Reshaping a minibinder against a YCII-related protein

The starting design was a helical minibinder of 76 residues, modelled with its N-terminal loop against the strands of a YCII-related domain-containing protein from Kribbella and its first two helices along an adjoining target helix and loop. Nothing here was measured: all structures and effects are predictions.

Target sequence: MGKYLVMIYDDEAKWAADDGSVMEQNHKNHQAFVEANGSAVRGGGQLDGSETATSIRSDGNGGYVVTDGVFAETKEVMGGYYIIEAADLDEALAIAKQVPSPMGGVEVRPLVNGG

Starting design: QSRNPYSPSAAYLFRSYKRAFKRAKSKKQVRKVWRRMKRMFKATGNYDAFLENYDELKELFKEALEKFEDEEEEEE

Folding the sequences together gives this model.
Amino acid sequence: MGKYLVMIYDDEAKWAADDGSVMEQNHKNHQAFVEANGSAVRGGGQLDGSETATSIRSDGNGGYVVTDGVFAETKEVMGGYYIIEAADLDEALAIAKQVPSPMGGVEVRPLVNGG
Amino acid sequence: QSRNPYSPSAAYLFRSYKRAFKRAKSKKQVRKVWRRMKRMFKATGNYDAFLENYDELKELFKEALEKFEDEEEEEE
Repeated sequence: MGKYLVMIYDDEAKWAADDGSVMEQNHKNHQAFVEANGSAVRGGGQLDGSETATSIRSDGNGGYVVTDGVFAETKEVMGGYYIIEAADLDEALAIAKQVPSPMGGVEVRPLVNGG
Repeated sequence: QSRNPYSPSAAYLFRSYKRAFKRAKSKKQVRKVWRRMKRMFKATGNYDAFLENYDELKELFKEALEKFEDEEEEEE
């Protein structure tokens, strides 16, 4: 058994264009996903938009540089996540394929030491 | 487990529906956004926040309708 991070990536321009109908269906689809896979889901969360991010980097001298925004600029940004437990990667991918991601997709990455 | 960990907060819903009001292209669409917004606040367990902020939300709704003042109101 191991734990896997499922990162949900979004093209935020597509979310900004939504009249609320995709968000409503996405909420229902996430509810259905959690109901179907509740024994495997260990955590999760929906993130706010990338404009709410704050990045912190070491300045090399024991201090920090704090900037508004995401750590790396990308076309699609992380919009949410789940932590799932699975016997192996094949099972983790089978579960992750069920995760709703209408404005992008998902990335699956194992946690070190089974999390 | 009684709660979906992947669920929007009241603040997220506020910002999302402010954008939806701004993008609406008719009185009919504005009213549809209002109905959908209320439904989502209920479905996500945020209806208390909707009620607590009702005056602000209603002002956004009225402002969005005012963009189409010269339109005849369509029957639904």

Below, binder residues are given by position, while names such as M23 belong to the target. The tyrosine at position 6 lay among I8, H30, G80 and Y82, the binder's helices gathered around M23, and its arginines paired with D19, E24 and D48. Each step was compared with the working design, the best found up to then.

The first step replaced F with L at position 21, which had no steady contact, and M with L at position 40, which touched M23, E24 and H27. The predicted effect was neither stronger nor weaker binding, and neither replacement was kept. The leucine at position 40 no longer reached H27, a loss that seemed tolerable.

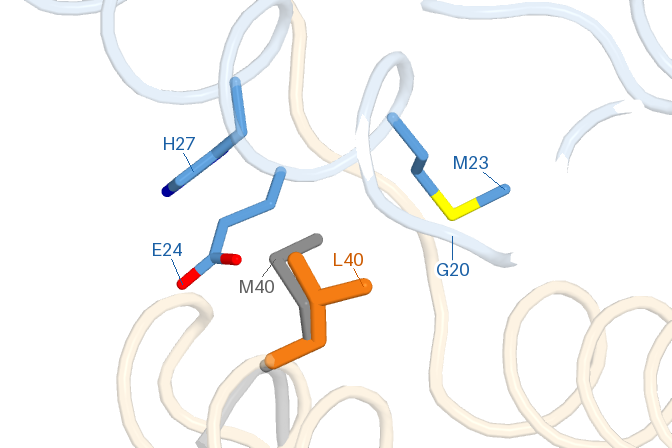
M to L at position 40 beside M23, E24 and H27, with the old side chain gray, the new one orange and target residues blue. Dashes in these pictures mark polar contacts in a single prediction; the discussion ignores those that don't recur across predictions.

Next came L to F at position 13, which lay on M23, and A to V at position 20, which lay on D19. The model suggested that the pair hindered recognition. No reliable pose emerged, so contacts could not explain why.

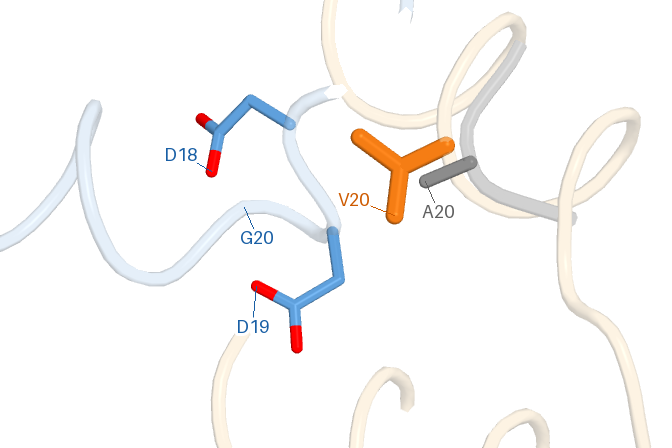
A to V at position 20, near D18, D19 and G20.

The third step made N to H at position 4, beside Q31, and R to Y at position 36, where arginine paired with D19 and E24. The binder was predicted to bind about as well as before, and the step was set aside. Histidine kept Q31 and tyrosine lay over D19, G20 and S21, suggesting that surface coverage could stand in for the salt bridges.

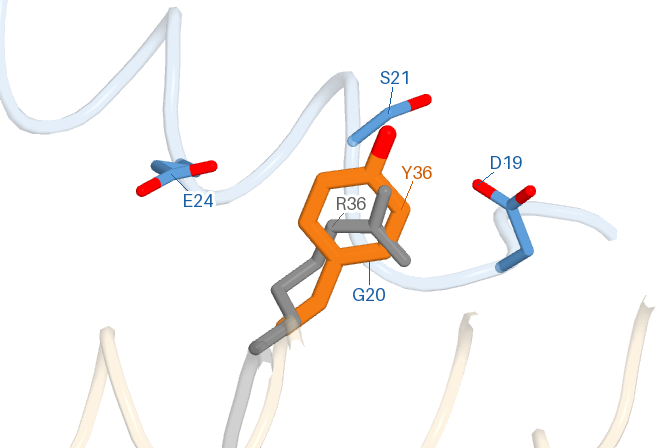
R to Y at position 36, with D19, G20, S21 and E24.

With R to H at position 36 and M to V at position 40, the step altered two residues that together spanned the surface from D19 to H27. The computed result was plausibly poorer binding. Shorter side chains may have lacked the reach, but there was no dependable pose to show it.

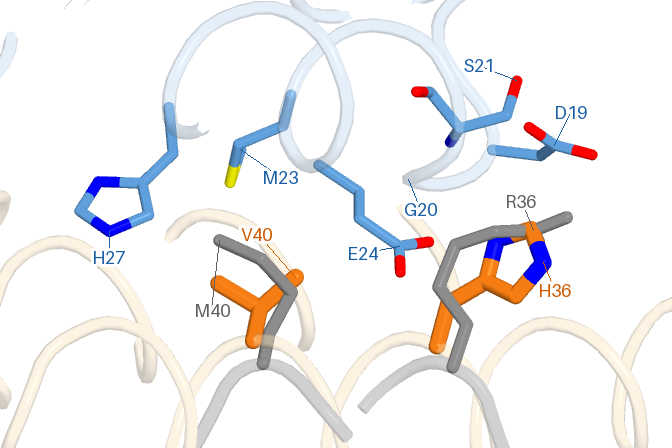
R to H at position 36 and M to V at position 40, with D19, M23, E24 and H27.

The fifth step made P to L at position 5, which touched V34 and G44, and S to F at position 16, which touched M23. The predicted effect was stronger binding, and this became the working design. Leucine lay on G43 and G44 and formed a backbone hydrogen bond with G45, while phenylalanine spread over D18, G20 and M23. Either could have helped: leucine has the backbone NH that proline lacks, and a ring can cover the open surface beside a glycine.

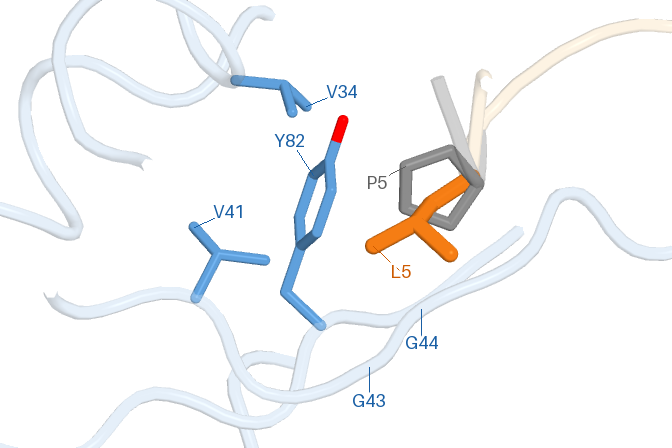
P to L at position 5, with V34, G43, G44 and Y82.

R to K at position 3, which had no steady contact, accompanied A to M at position 43, which only grazed H27. The model suggested no effect on recognition, so both were dropped. Methionine reached E24, H27 and K28, but added contact with these polar residues apparently brought little.

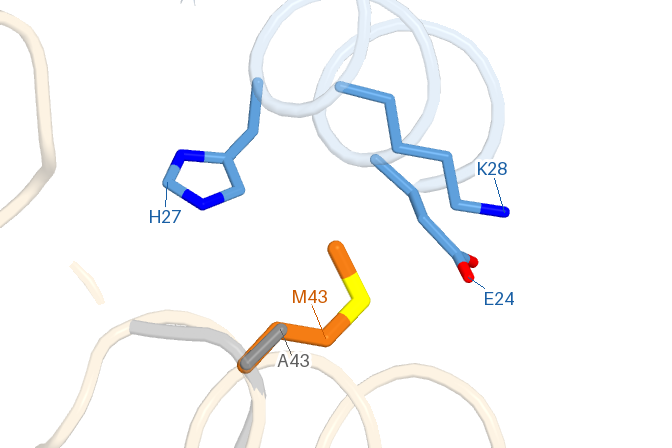
A to M at position 43, with E24, H27 and K28.

The seventh step made S to H at position 7, which brushed H27 and Q46, and L to V at position 13, on M23. The binder was predicted to end up binding worse. Histidine made only glancing contacts and valine nearly lost M23, so either an awkward ring or a shortened side chain may have been responsible.

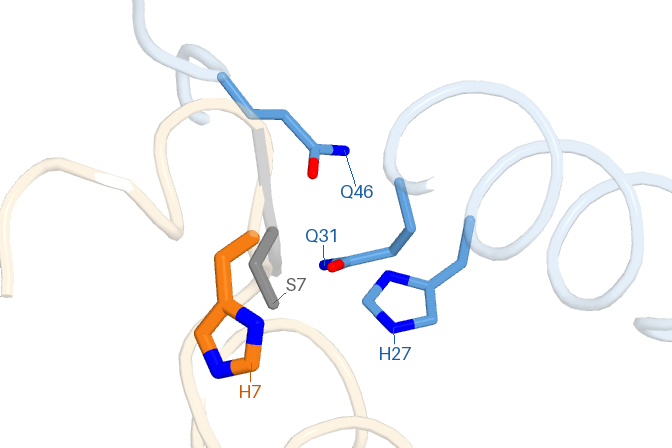
S to H at position 7, with H27, Q31 and Q46.

Then came N to L at position 4, by now hydrogen-bonded to Q31, and E to D at position 76, which had no steady contact. With these in place the modelled binder plausibly bound better, and both were carried forward. Leucine rested against Q31, perhaps gaining more from packing than an exposed hydrogen bond had offered, although it was not tested alone.

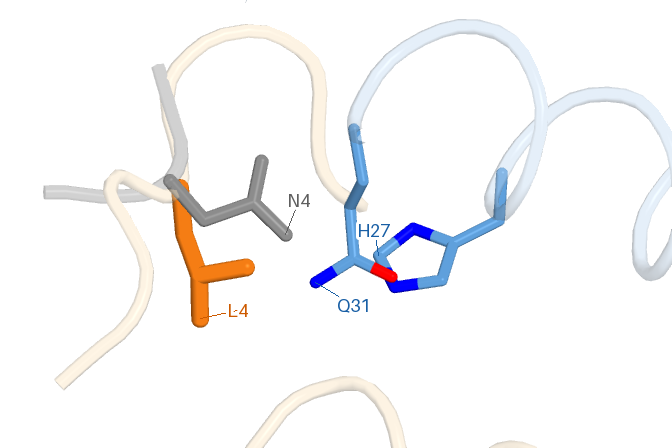
N to L at position 4, with H27 and Q31.

The ninth step made L to Y at position 5, then lying on V34, G43, G44 and Y82, and L to F at position 13, on M23. The predicted effect was much weaker binding. Both rings kept the old partners and tyrosine added V41, so the contacts did not explain the loss. Phenylalanine at position 13 had now appeared in two unfavorable pairs, hinting at too much bulk there.

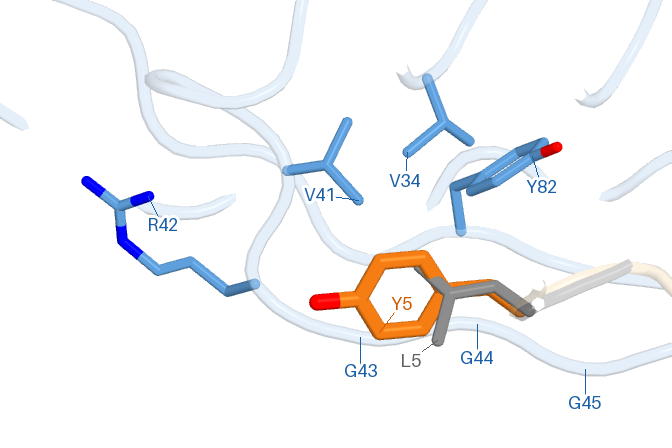
L to Y at position 5, with V34, V41, G43, G44 and Y82.

The tenth step combined Y to L at position 6, among I8, H30, Q46 and G80; Y to H at position 12, on D48; and R to Y at position 36, paired with D19. The model suggested that these hindered recognition. Leucine lay toward G44 and Y82, giving up I8, H30 and G80, and histidine made only faint contact. Since tyrosine at position 36 had been tolerated earlier, the two lost tyrosines were the likelier cause.

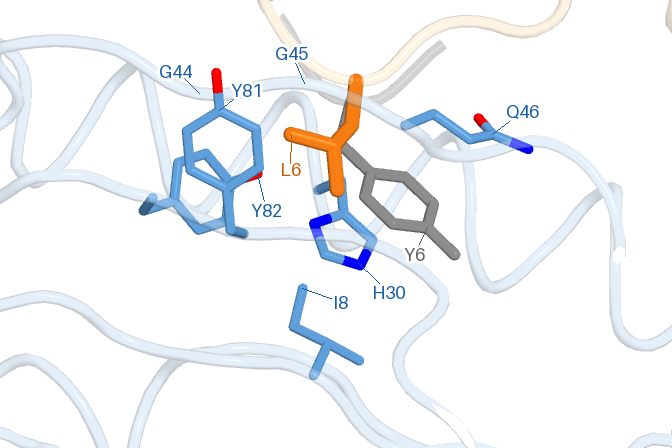
Y to L at position 6, with I8, H30, G44, Q46 and Y82.

Y to F at position 17, on M23, was joined by Q to H at position 29, which had no steady contact. The binder was predicted to bind better, and the pair entered the working design. Phenylalanine touched G20 as well as M23, and histidine hydrogen-bonded to D19. A less polar ring and a new partner for the aspartate could each have contributed.

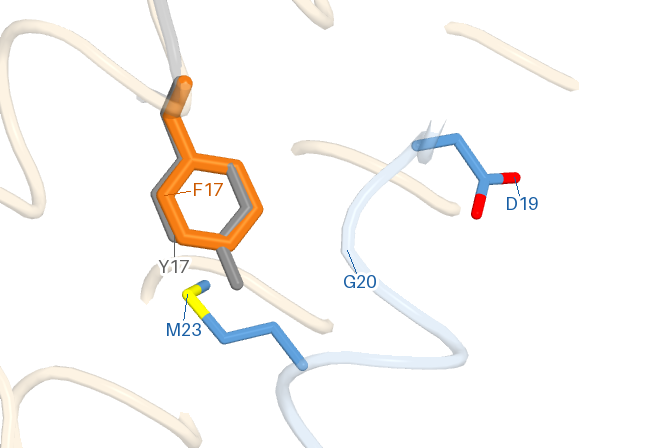
Y to F at position 17, with D19, G20 and M23.

The twelfth step made L to Y at position 4, on Q31, and L to R at position 5, on V34, G43, G44 and Y82. Binding, as computed, plausibly worsened. Tyrosine moved onto V41 and the glycine-rich strand, while arginine just brushed G45. This largely nonpolar patch probably suited a charge poorly.

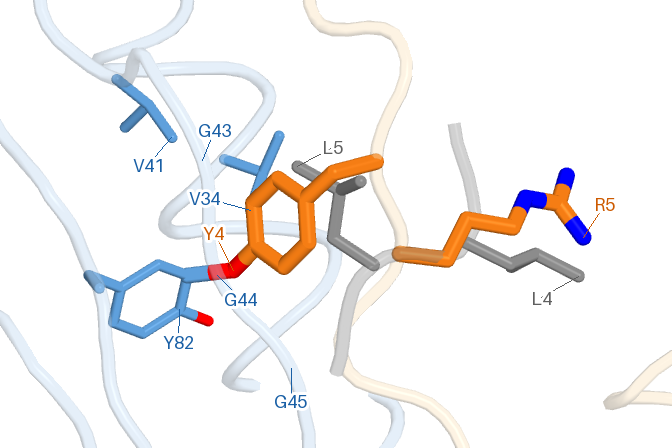
L to Y at position 4 and L to R at position 5, with V34, V41 and G43 to G45, the old binder laid onto the new pose.

Next were Y to D at position 12, which touched D48 and hydrogen-bonded to Q46, and F to E at position 17, on G20 and M23. The predicted effect was far weaker binding. Aspartate sat close to the like charge of D48, and glutamate scarcely met M23. Repulsion and lost aromatic packing probably both counted.

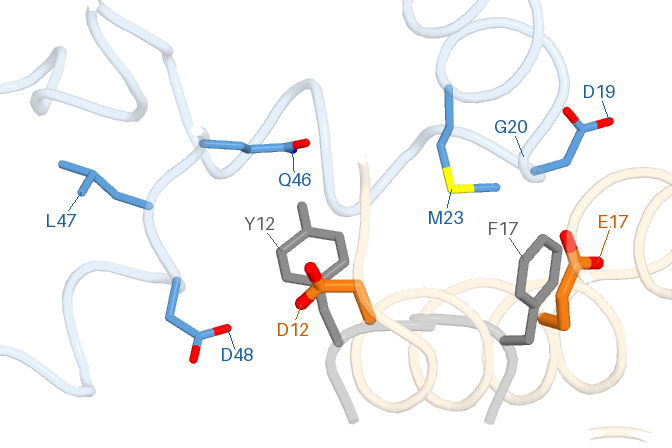
Y to D at position 12 and F to E at position 17, with G20, M23, Q46 and D48.

The fourteenth step made L to F at position 4, on Q31, and Y to W at position 6, among I8, H30, Q46 and G80. The model suggested poorer recognition. Tryptophan added G45 and Y82, but phenylalanine almost left Q31 and position 5 lost V34 and Y82. The larger rings may have unsettled the loop.

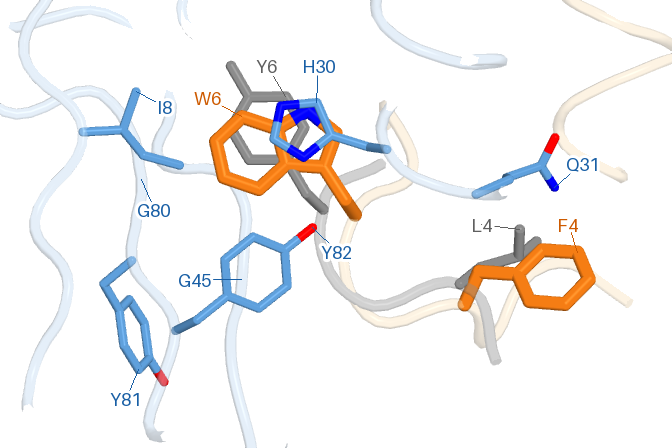
L to F at position 4 and Y to W at position 6, with I8, H30, Q31, G80 and Y82.

R to T at position 3, which had no steady contact, came with F to M at position 16, over D18, G20 and M23. The modelled binder ended up binding worse. Methionine retained only M23, suggesting that the breadth of the ring had mattered.

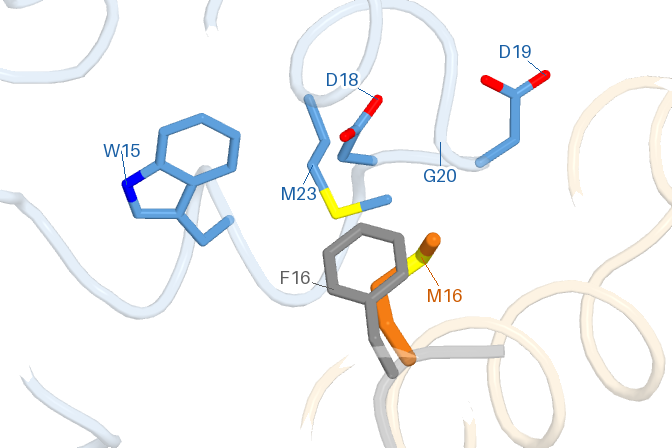
F to M at position 16, with D18, G20 and M23.

The sixteenth step made V to I at position 33, which grazed D19; R to I at position 36, which paired with D19 and E24; and N to H at position 46, which had no steady contact. The modelled binder plausibly bound better, and all three were kept. The isoleucines covered D19, G20 and S21, while the binder's lysine at position 32 paired with D19 and hydrogen-bonded to S21. The gain may have come from closer packing that still left the aspartate a charged partner.

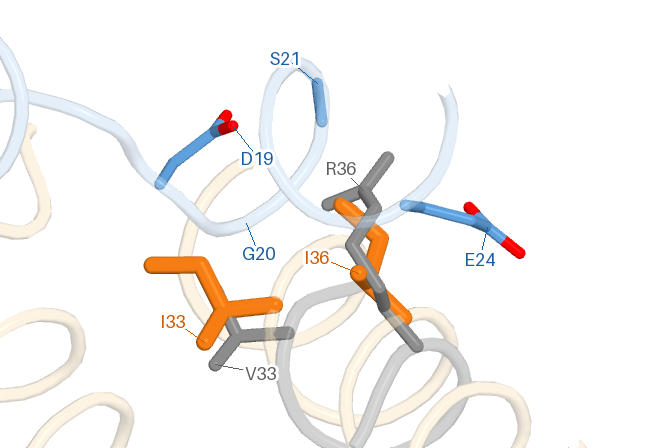
V to I at position 33 and R to I at position 36, with D19, G20, S21 and E24.

L to Q was then made at both position 5, on V34, G43, G44 and Y82, and position 13, on M23. The computed effect was neither stronger nor weaker binding, and the leucines stayed. Glutamine at position 5 lost V34 and Y82 but hydrogen-bonded to the G44 backbone, which perhaps compensated. Position 13 lost its contact, suggesting that it was dispensable.

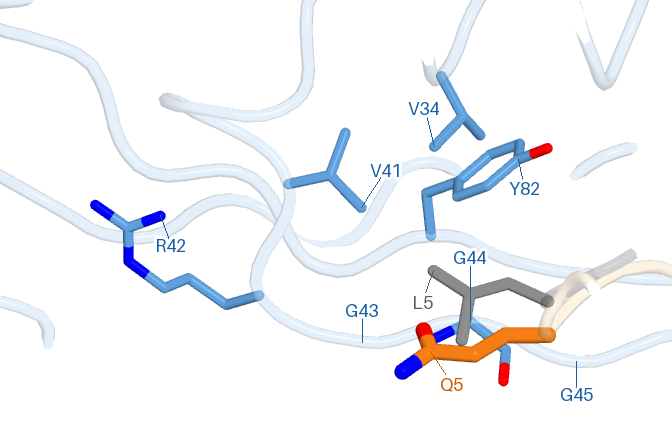
L to Q at position 5, with V34, G43, G44 and Y82.

The eighteenth step made F to P at position 16, over D18, G20 and M23, and R to M at position 23, which hydrogen-bonded to the A16 backbone. The model suggested that recognition was greatly hindered. Proline kept only M23, methionine touched A17, and the pose shifted, taking position 6 off I8 and H30. Proline may have distorted the helix just as a polar anchor was removed.

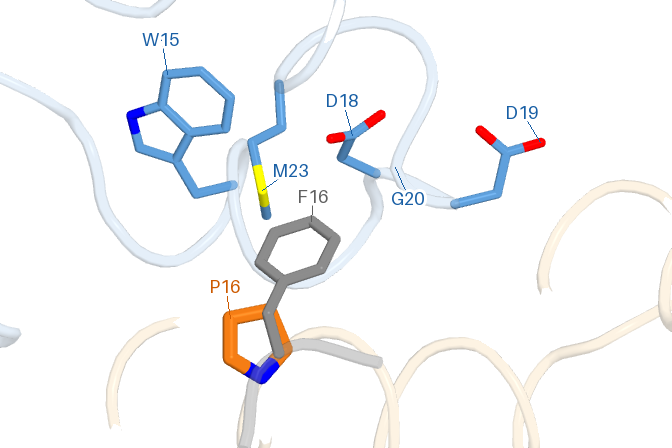
F to P at position 16, with D18, G20 and M23.

The best design overall came from the sixteenth step and carried the replacements of the fifth, eighth and eleventh as well. It was predicted, with a confidently modelled interface, to bind far better than the starting design.

Final design: QSRLLYSPSAAYLFRFFKRAFKRAKSKKHVRKIWRIMKRMFKATGHYDAFLENYDELKELFKEALEKFEDEEEEED

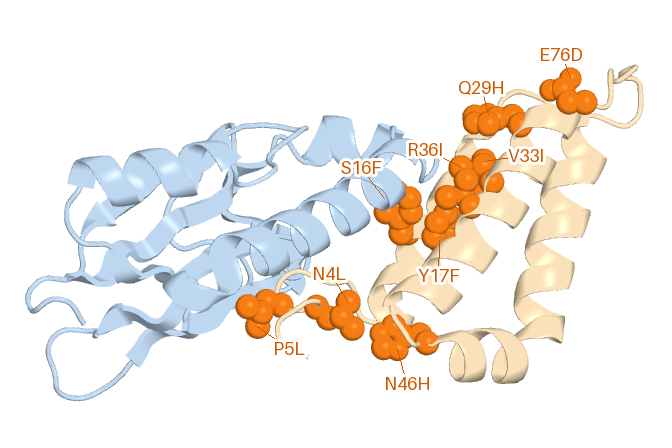
The final complex, with the target pale blue, the binder pale orange and side chains differing from the start as orange spheres.

Although replacements were always tested in groups, the predictions favored a recognizable surface. In the binder's loop, they favored leucine at position 4 against Q31, leucine or glutamine at position 5 on the glycine-rich strand, and tyrosine at position 6 among I8 and H30. On the helices, they favored phenylalanines at positions 16 and 17 over G20 and M23, isoleucines at positions 33 and 36 along D19 to S21, and histidine and lysine at positions 29 and 32 beside D19. Arginines at positions 15 and 39 remained paired with D48 and E24, and the one at position 23 with the A16 backbone. The predictions argued against acidic side chains facing D48 or M23, proline at position 16, arginine at position 5, and larger rings at positions 4 to 6 or 13, even where these added contacts.